# Helical minibinder mutations against a SunI-like PH domain

## The site and the starting design

The binding site poses a mixed chemical problem: exposed aromatic rings lie beside polar and positively charged groups. A binder has to cover target residues F2, W17, F19 and F50 with nonpolar surface while also accommodating Q18 and R47. Strands supply W17, F20, K21, V46, R47, I48 and F70; loops supply most of the rest, including F19, F50 and P51.

The target is the sublancin immunity protein SunI-like PH domain-containing protein from Bacillaceae. All structures and binding changes described here were computed by a model; none was measured.

Target sequence: MFEVRVKHTGRTIKIRWQFFKVDIPAEDILDIYQDETYGGGPADAVRIGFPSATTDRIVMKTTKETYILFTTSPATILATLRK

The parent was a 79-residue helical minibinder.

Starting binder sequence: GRPLTKEERKRRQLTFDLLLVFKNTKKGAKEEGHKEGVEKLDKMIEYAEKMRATDDKKKQKRYMEKILKFHAQLHKLAQ

A model of the two together, with the target as the first chain:
Amino acid sequence: MFEVRVKHTGRTIKIRWQFFKVDIPAEDILDIYQDETYGGGPADAVRIGFPSATTDRIVMKTTKETYILFTTSPATILATLRK
Amino acid sequence: GRPLTKEERKRRQLTFDLLLVFKNTKKGAKEEGHKEGVEKLDKMIEYAEKMRATDDKKKQKRYMEKILKFHAQLHKLAQ
């Protein structure tokens, strides 16, 4: 519906949400974790999805960018990202 | 001043995240030449800024409802 869409296809992670599209080589991923503290990430991180009081934040650090994904289904997103 | 409560920090972080997400999404819509998407995102940014600028919880709620309405319209355009 309004959720971030993530696919792990071959060696590529594809992230889609509204007009946002990014394809990330899986080899570029340095770290993936769920941030439950609401302490925020870097101000220059690329934020994707619709933030709300009930969404969880998944941080994905890559060699080029840090991404913050807002989702109500963090376990599903994490499982997909970590394939 | 005094330290912010956990609830106050969450609210400020939410408003900051909304503005950044909407501005980044607008950049994507511009790159695709999607003028109606840009118009909806401009409205969402306007209301997010108004929401950020007021301490009136009743107004904040009304502005969030406006954002959600335009977001639903934007979602249809992005399908």

Binder helix 1 ran across the site, with D17 forming salt bridges to target R47 and R57, V21 against W17, R47 and F70, and T25 and A29 against F19. Helix 3 placed I67 and L68 on F50, H71 on F2 and F50 with a hydrogen bond to Q18, and L74 and A78 near F19. Each variant below was compared with the parent current at that point.

## T25V

This variant replaced polar T25, in helix 1, with valine. Predicted affinity rose, and the mutation was carried into the parent. T25 had rested on target F19; V25 kept that contact and added W17. Nearby, binder N24 gained a hydrogen bond to the backbone of R47. A nonpolar side chain probably suited the two aromatic residues better than a hydroxyl-bearing one.

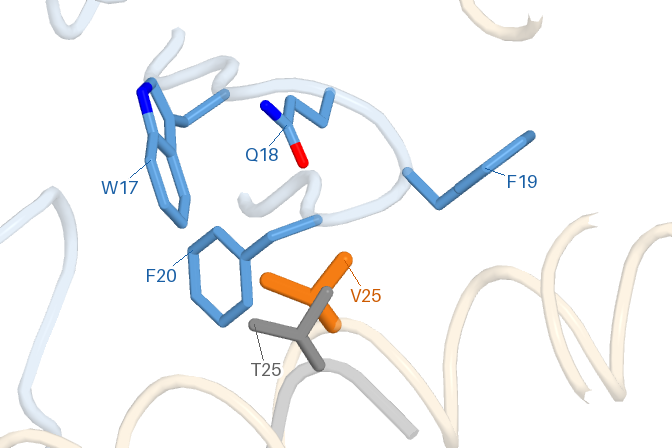
T25V beside target residues W17, Q18, F19 and F20, with the old side chain in gray, the new one in orange and the target in blue. Each close-up shows one of several predicted models, with close polar atoms joined by dashes; the description keeps to bonds found in a majority of the models.

## L74V

Here L74, in helix 3, became valine, a shorter nonpolar residue. Computed binding went up by a large margin, so V74 joined V25 in the parent. Both side chains touched target Q18 and F19. Elsewhere, the H71 backbone gained a hydrogen bond to Q18, and A72 came into contact with F2. The smaller side chain may have fitted this spot more comfortably.

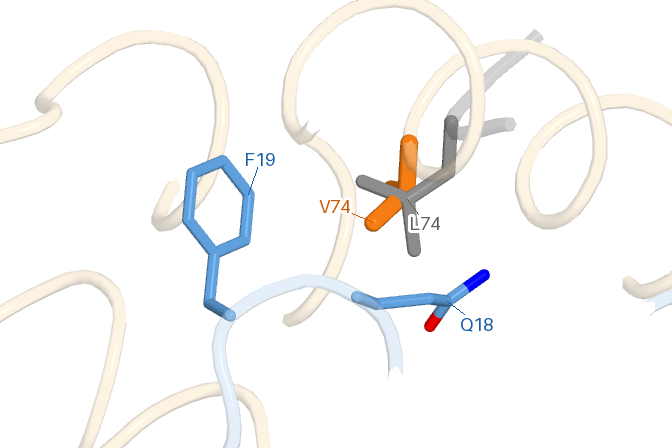
L74V with target residues Q18 and F19.

## I67Y

The mutation exchanged I67, in helix 3, for tyrosine. Predicted affinity fell, and I67 was retained. Both residues contacted target F50, but the variant lost the contacts of L68 with F50 and of A72 with F2, as well as the H71 backbone hydrogen bond to Q18. It gained a D17 salt bridge with R57. The bulkier tyrosine may have been harder to accommodate.

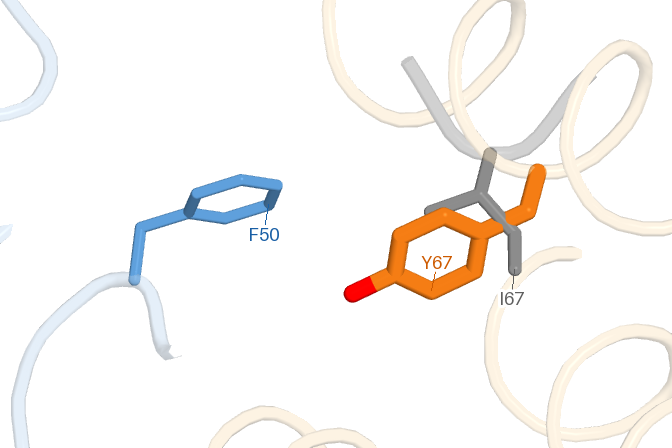
I67Y with target residue F50.

## H71Y

Helix 3 residue H71 was changed to tyrosine. Computed binding stayed about level, and the parent was left as it was. H71 had touched F2, W17 and F50 and hydrogen-bonded to Q18 through both side chain and backbone. Y71 kept the backbone bond, lost the side-chain bond to Q18, and formed new ones to W17 and the backbone of F2. These polar exchanges may roughly have cancelled out.

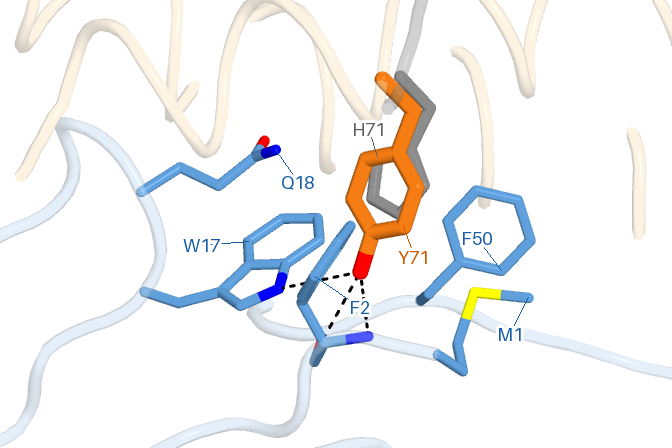
H71Y with target residues M1, F2, W17, Q18 and F50.

## L18I

In this variant L18, in helix 1, became isoleucine, which is equally nonpolar but differently shaped. Predicted affinity was essentially unchanged, and L18 stayed. L18 had contacted target F50 and P51, whereas I18 kept only P51. Binder F22 gained contact with W17, while the H71 backbone lost its hydrogen bond to Q18. The similar size and polarity of the two residues may explain the small effect.

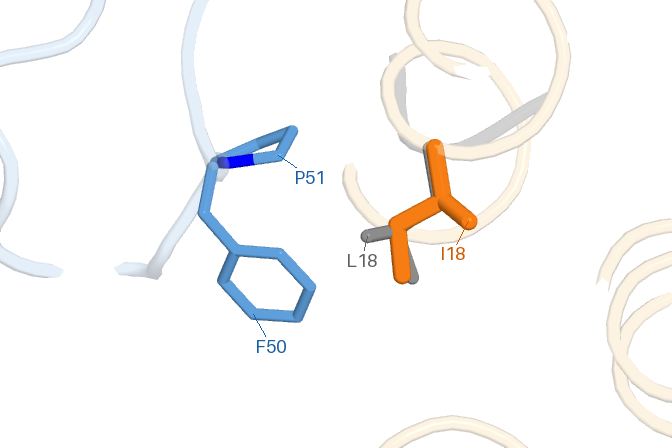
L18I with target residues F50 and P51.

## A78I

A78, near the end of helix 3, was replaced by the much larger isoleucine. Predicted affinity dropped sharply, and the mutation was not kept. Alanine and isoleucine both lay against target Q18 and F19, so the direct contacts did not account for the loss. The H71 backbone hydrogen bond to Q18 and the A72 contact with F2 disappeared, possibly because the added bulk disturbed the fit of the helix.

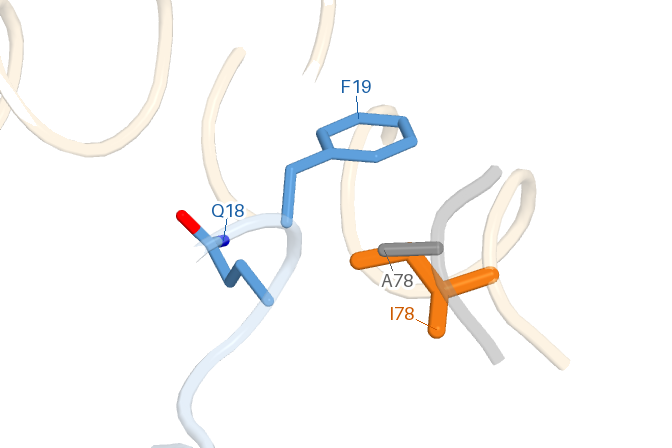
A78I with target residues Q18 and F19.

## L68E

This mutation put a negatively charged glutamate in place of L68 in helix 3. Computed binding hardly moved, and L68 remained in the parent. Leucine had rested on target F50, and E68 made only marginal contact with it. Losing a nonpolar contact at so little predicted cost suggests that L68 contributed modestly.

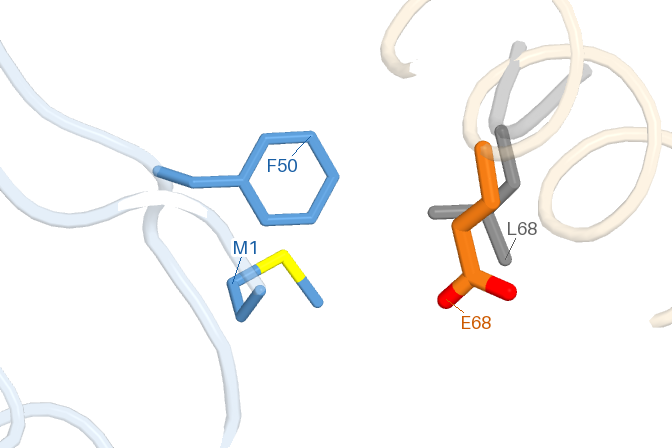
L68E with target residues M1 and F50.

## E32F

At position 32 in helix 1, glutamate gave way to phenylalanine. Predicted affinity was lower, and E32 was retained. E32 had contacted target F19; F32 kept that contact and added K21. The extra contact did not translate into a predicted gain, and the contacts do not show why.

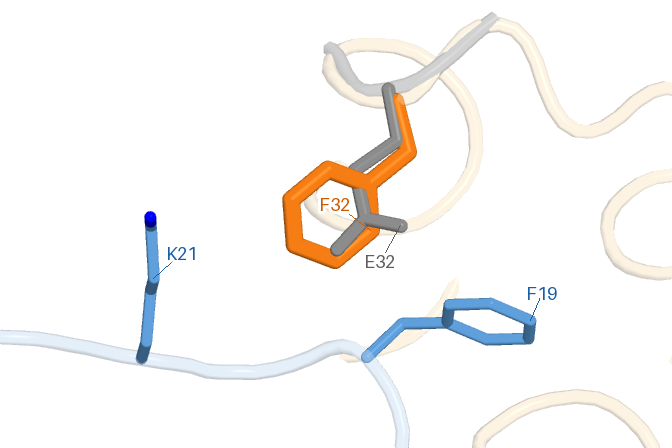
E32F with target residues F19 and K21.

## A29Q

Small, nonpolar A29 in helix 1 was exchanged for glutamine. Computed binding went down steeply, and alanine was kept. Both residues touched target F19. Q13 and K10 gained hydrogen bonds to the backbones of G40 and A53, but N24 lost its bond to the backbone of R47, and H34 lost contact with F19. A longer, polar side chain was probably a poor match for the phenylalanine.

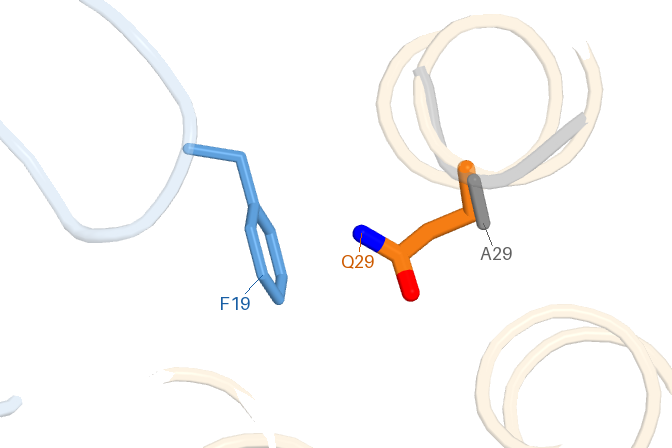
A29Q with target residue F19, the old binder laid onto the new pose.

## V21W

The mutation enlarged V21, in the middle of helix 1, to tryptophan. Predicted affinity fell heavily, and V21 stayed. Valine had nestled among target W17, R47, I48 and F70. W21 gave up F70 and reached F20 and G49 instead, while the H71 backbone lost its hydrogen bond to Q18. Tryptophan was probably too large for a space that valine already filled.

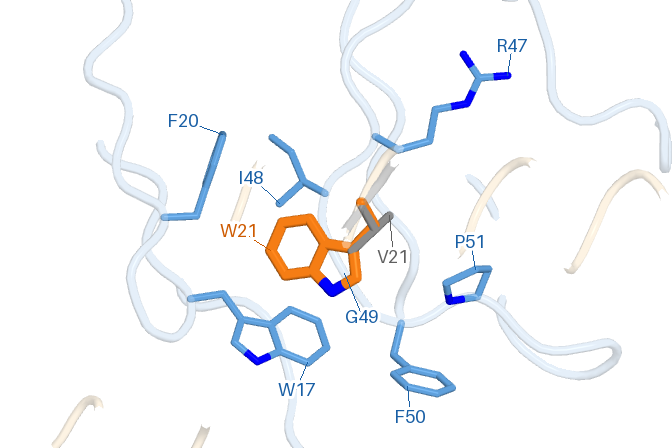
V21W with target residues W17, F20, R47, I48, G49, F50 and P51.

## A29E

Position 29 was altered again, this time from alanine to negatively charged glutamate. The predicted loss of affinity was large, and the parent kept A29. The alanine contacted target F19, but the model gave no reliable placement for the glutamate variant, so its contacts cannot be compared. As with glutamine, a longer, polar group facing F19 was a plausible cause.

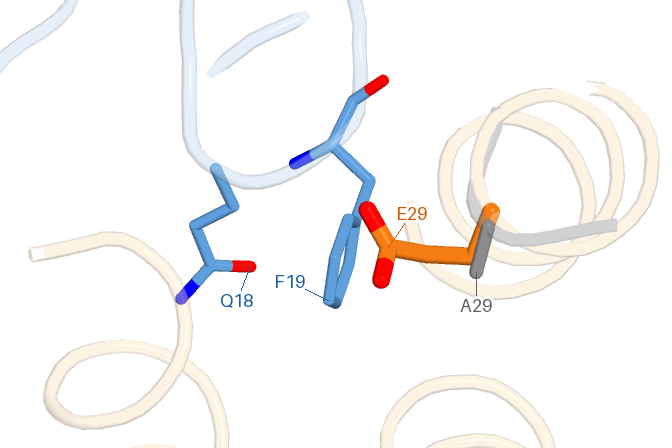
A29E with target residues Q18 and F19, the variant laid onto the earlier design's pose.

## A78L

A78 in helix 3 was tested with leucine, another large nonpolar residue. Computed binding went down, and alanine was retained. L78 still touched target Q18 and F19, and binder L41 gained contact with F19. The H71 backbone bond to Q18 and the A72 contact with F2 were lost, as they were with isoleucine. Extra bulk again seems the likeliest problem.

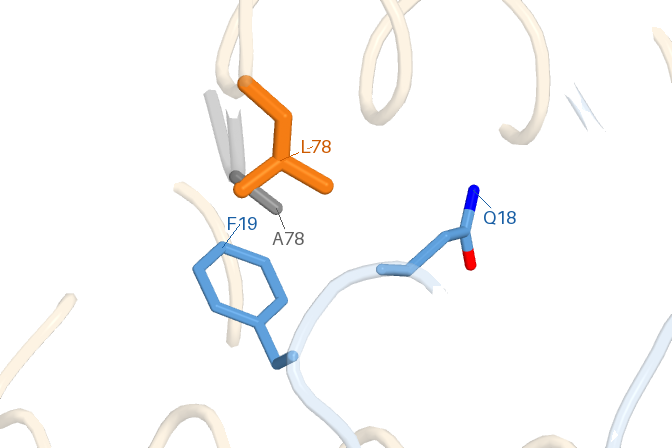
A78L with target residues Q18 and F19.

## L41W

This variant changed L41, in helix 2, to tryptophan. Predicted affinity was much lower, and the mutation was set aside. L41 had only grazed target F19, whereas W41 contacted W17, Q18 and F19. In exchange, V74 lost Q18, A72 lost F2, and the H71 backbone lost its hydrogen bond to Q18. The large ring may have gained its contacts at the expense of helix 3.

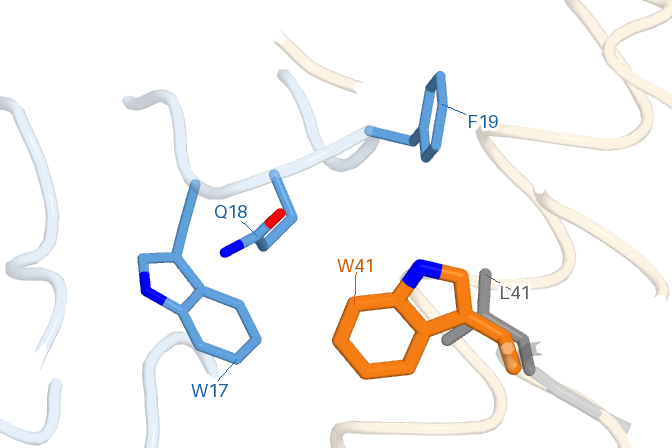
L41W with target residues W17, Q18 and F19.

## D17E

D17 in helix 1 was lengthened to glutamate with its negative charge preserved. Predicted affinity was about the same, and D17 remained. Aspartate had formed a salt bridge with target R47 and touched P51 and F70. E17 kept all of these and added a salt bridge with R57. The retained charge fits the unchanged result, though the second salt bridge brought no evident benefit.

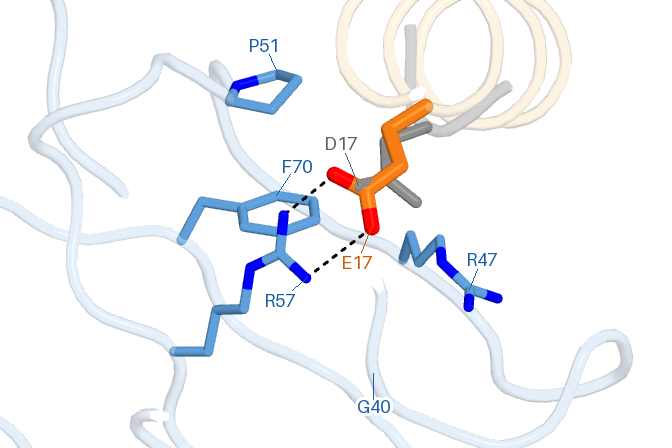
D17E with target residues G40, R47, P51, R57 and F70.

## A72G

Here A72, in helix 3, lost its methyl group and became glycine. Computed binding was nearly unchanged, and A72 was kept. Alanine had contacted target F2, while glycine scarcely reached it. The H71 backbone also lost its hydrogen bond to Q18. The contact given up was small, which may be why the prediction barely shifted.

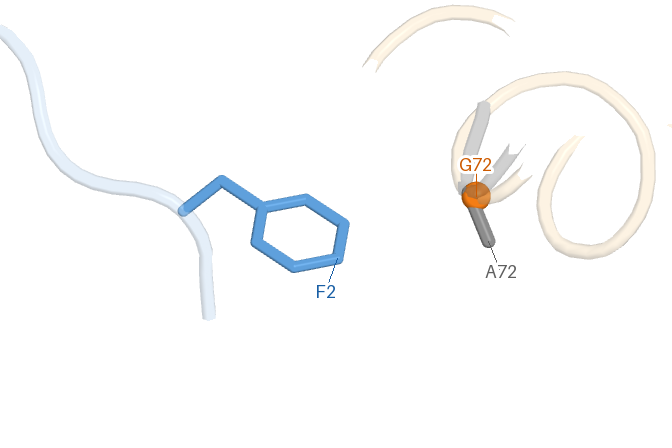
A72G with target residue F2.

## E32K

The mutation reversed the charge at position 32 in helix 1, from glutamate to lysine. Predicted affinity showed no clear change, and E32 stayed. Both side chains rested on target F19. The sign of the charge therefore appeared to matter little here.

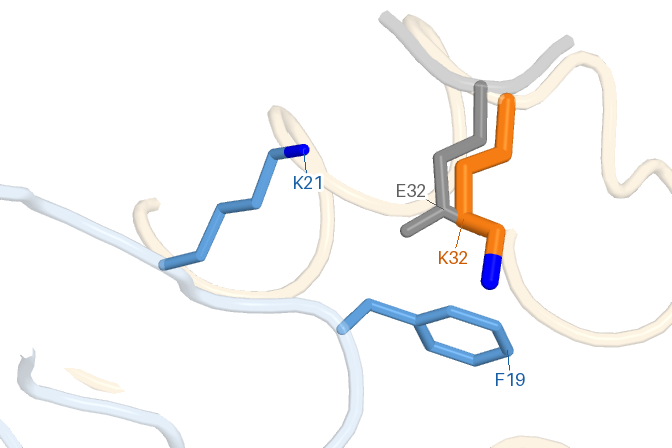
E32K with target residues F19 and K21.

## V74M

V74 in helix 3 was replaced by methionine, which is longer and still nonpolar. Computed binding went down by a wide margin, and valine was retained. Both residues contacted target Q18 and F19. D17 gained a salt bridge with R57, but the H71 backbone lost its bond to Q18 and A72 lost F2. The longer side chain probably fitted less well, in keeping with the earlier gain from shortening leucine.

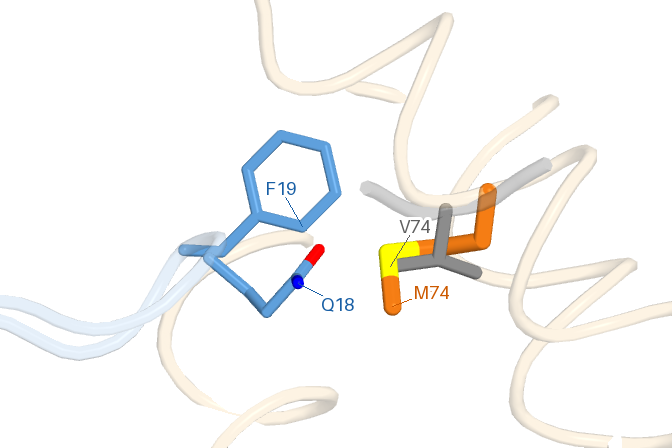
V74M with target residues Q18 and F19.

## D17Y

This variant replaced charged D17, in helix 1, with aromatic tyrosine. Predicted affinity held about steady, and D17 was kept. The salt bridge with target R47 was gone, although Y17 still touched R47, P51 and F70. Contacts from Q13 to G40, F16 to A43 and L20 to R47 also vanished. Contact by the larger aromatic ring may have offset the lost charge pairing.

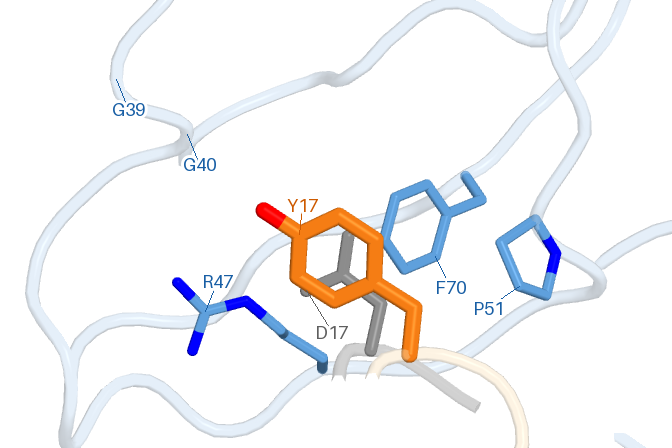
D17Y with target residues G39, G40, R47, P51 and F70.

## H71N

H71, in helix 3, was changed to asparagine, a smaller polar residue. Predicted affinity rose, and N71 entered the parent. Histidine had touched target F2, W17 and F50; asparagine kept only F50 among these, but preserved both the side-chain and backbone hydrogen bonds to Q18. A compact polar residue may have met the needs of Q18 with less bulk.

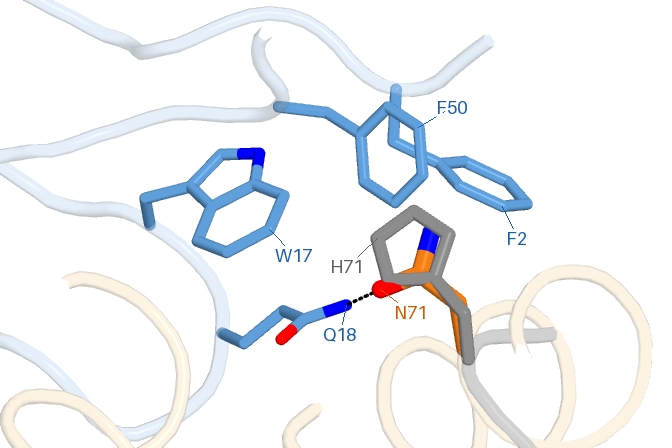
H71N with target residues F2, W17, Q18 and F50.

## The final design

The best design overall carried T25V/L74V/H71N, and its predicted affinity was far higher than that of the starting binder.

Final binder sequence: GRPLTKEERKRRQLTFDLLLVFKNVKKGAKEEGHKEGVEKLDKMIEYAEKMRATDDKKKQKRYMEKILKFNAQVHKLAQ

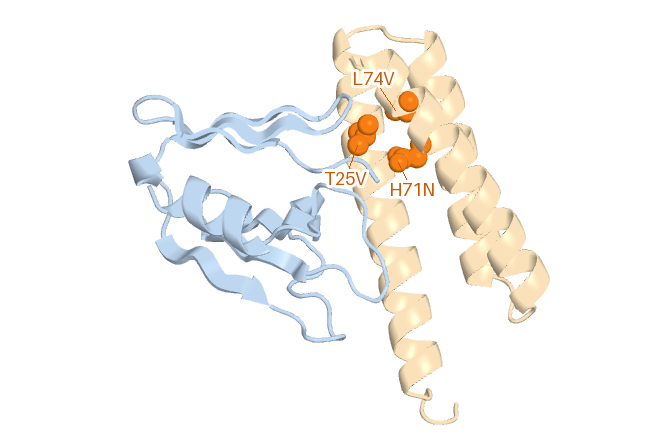
The whole final complex, with the target in pale blue, the binder in pale orange and the T25V, L74V and H71N side chains as orange spheres.

## What this target wants from a binder

The predictions favored a closely fitted nonpolar surface with polar groups at selected points. Around target F19, size mattered most. Valine was preferred at binder position 74 over both leucine and methionine, and alanine at 78 over isoleucine and leucine. Position 29 also favored alanine; glutamine and glutamate were both much worse, so long polar side chains are best avoided there. Valine at 25 improved on threonine beside W17 and F19.

Valine also suited position 21, between W17, R47, I48 and F70, where tryptophan was strongly disfavored. At 67, facing F50, isoleucine was preferred to tyrosine. Tryptophan at 41 showed that additional aromatic contacts can accompany a much poorer prediction.

Q18 called for a compact polar partner: asparagine at 71 was favored over histidine, while tyrosine was no improvement. Other positions were more tolerant. Position 17 accepted aspartate, glutamate or tyrosine, so a salt bridge with R47 seemed compatible with binding but not essential. Positions 18, 68 and 72 changed little with the single substitution tried at each, and 32 accepted either charge but not phenylalanine. For this target, the predictions favored good fit over sheer number of contacts.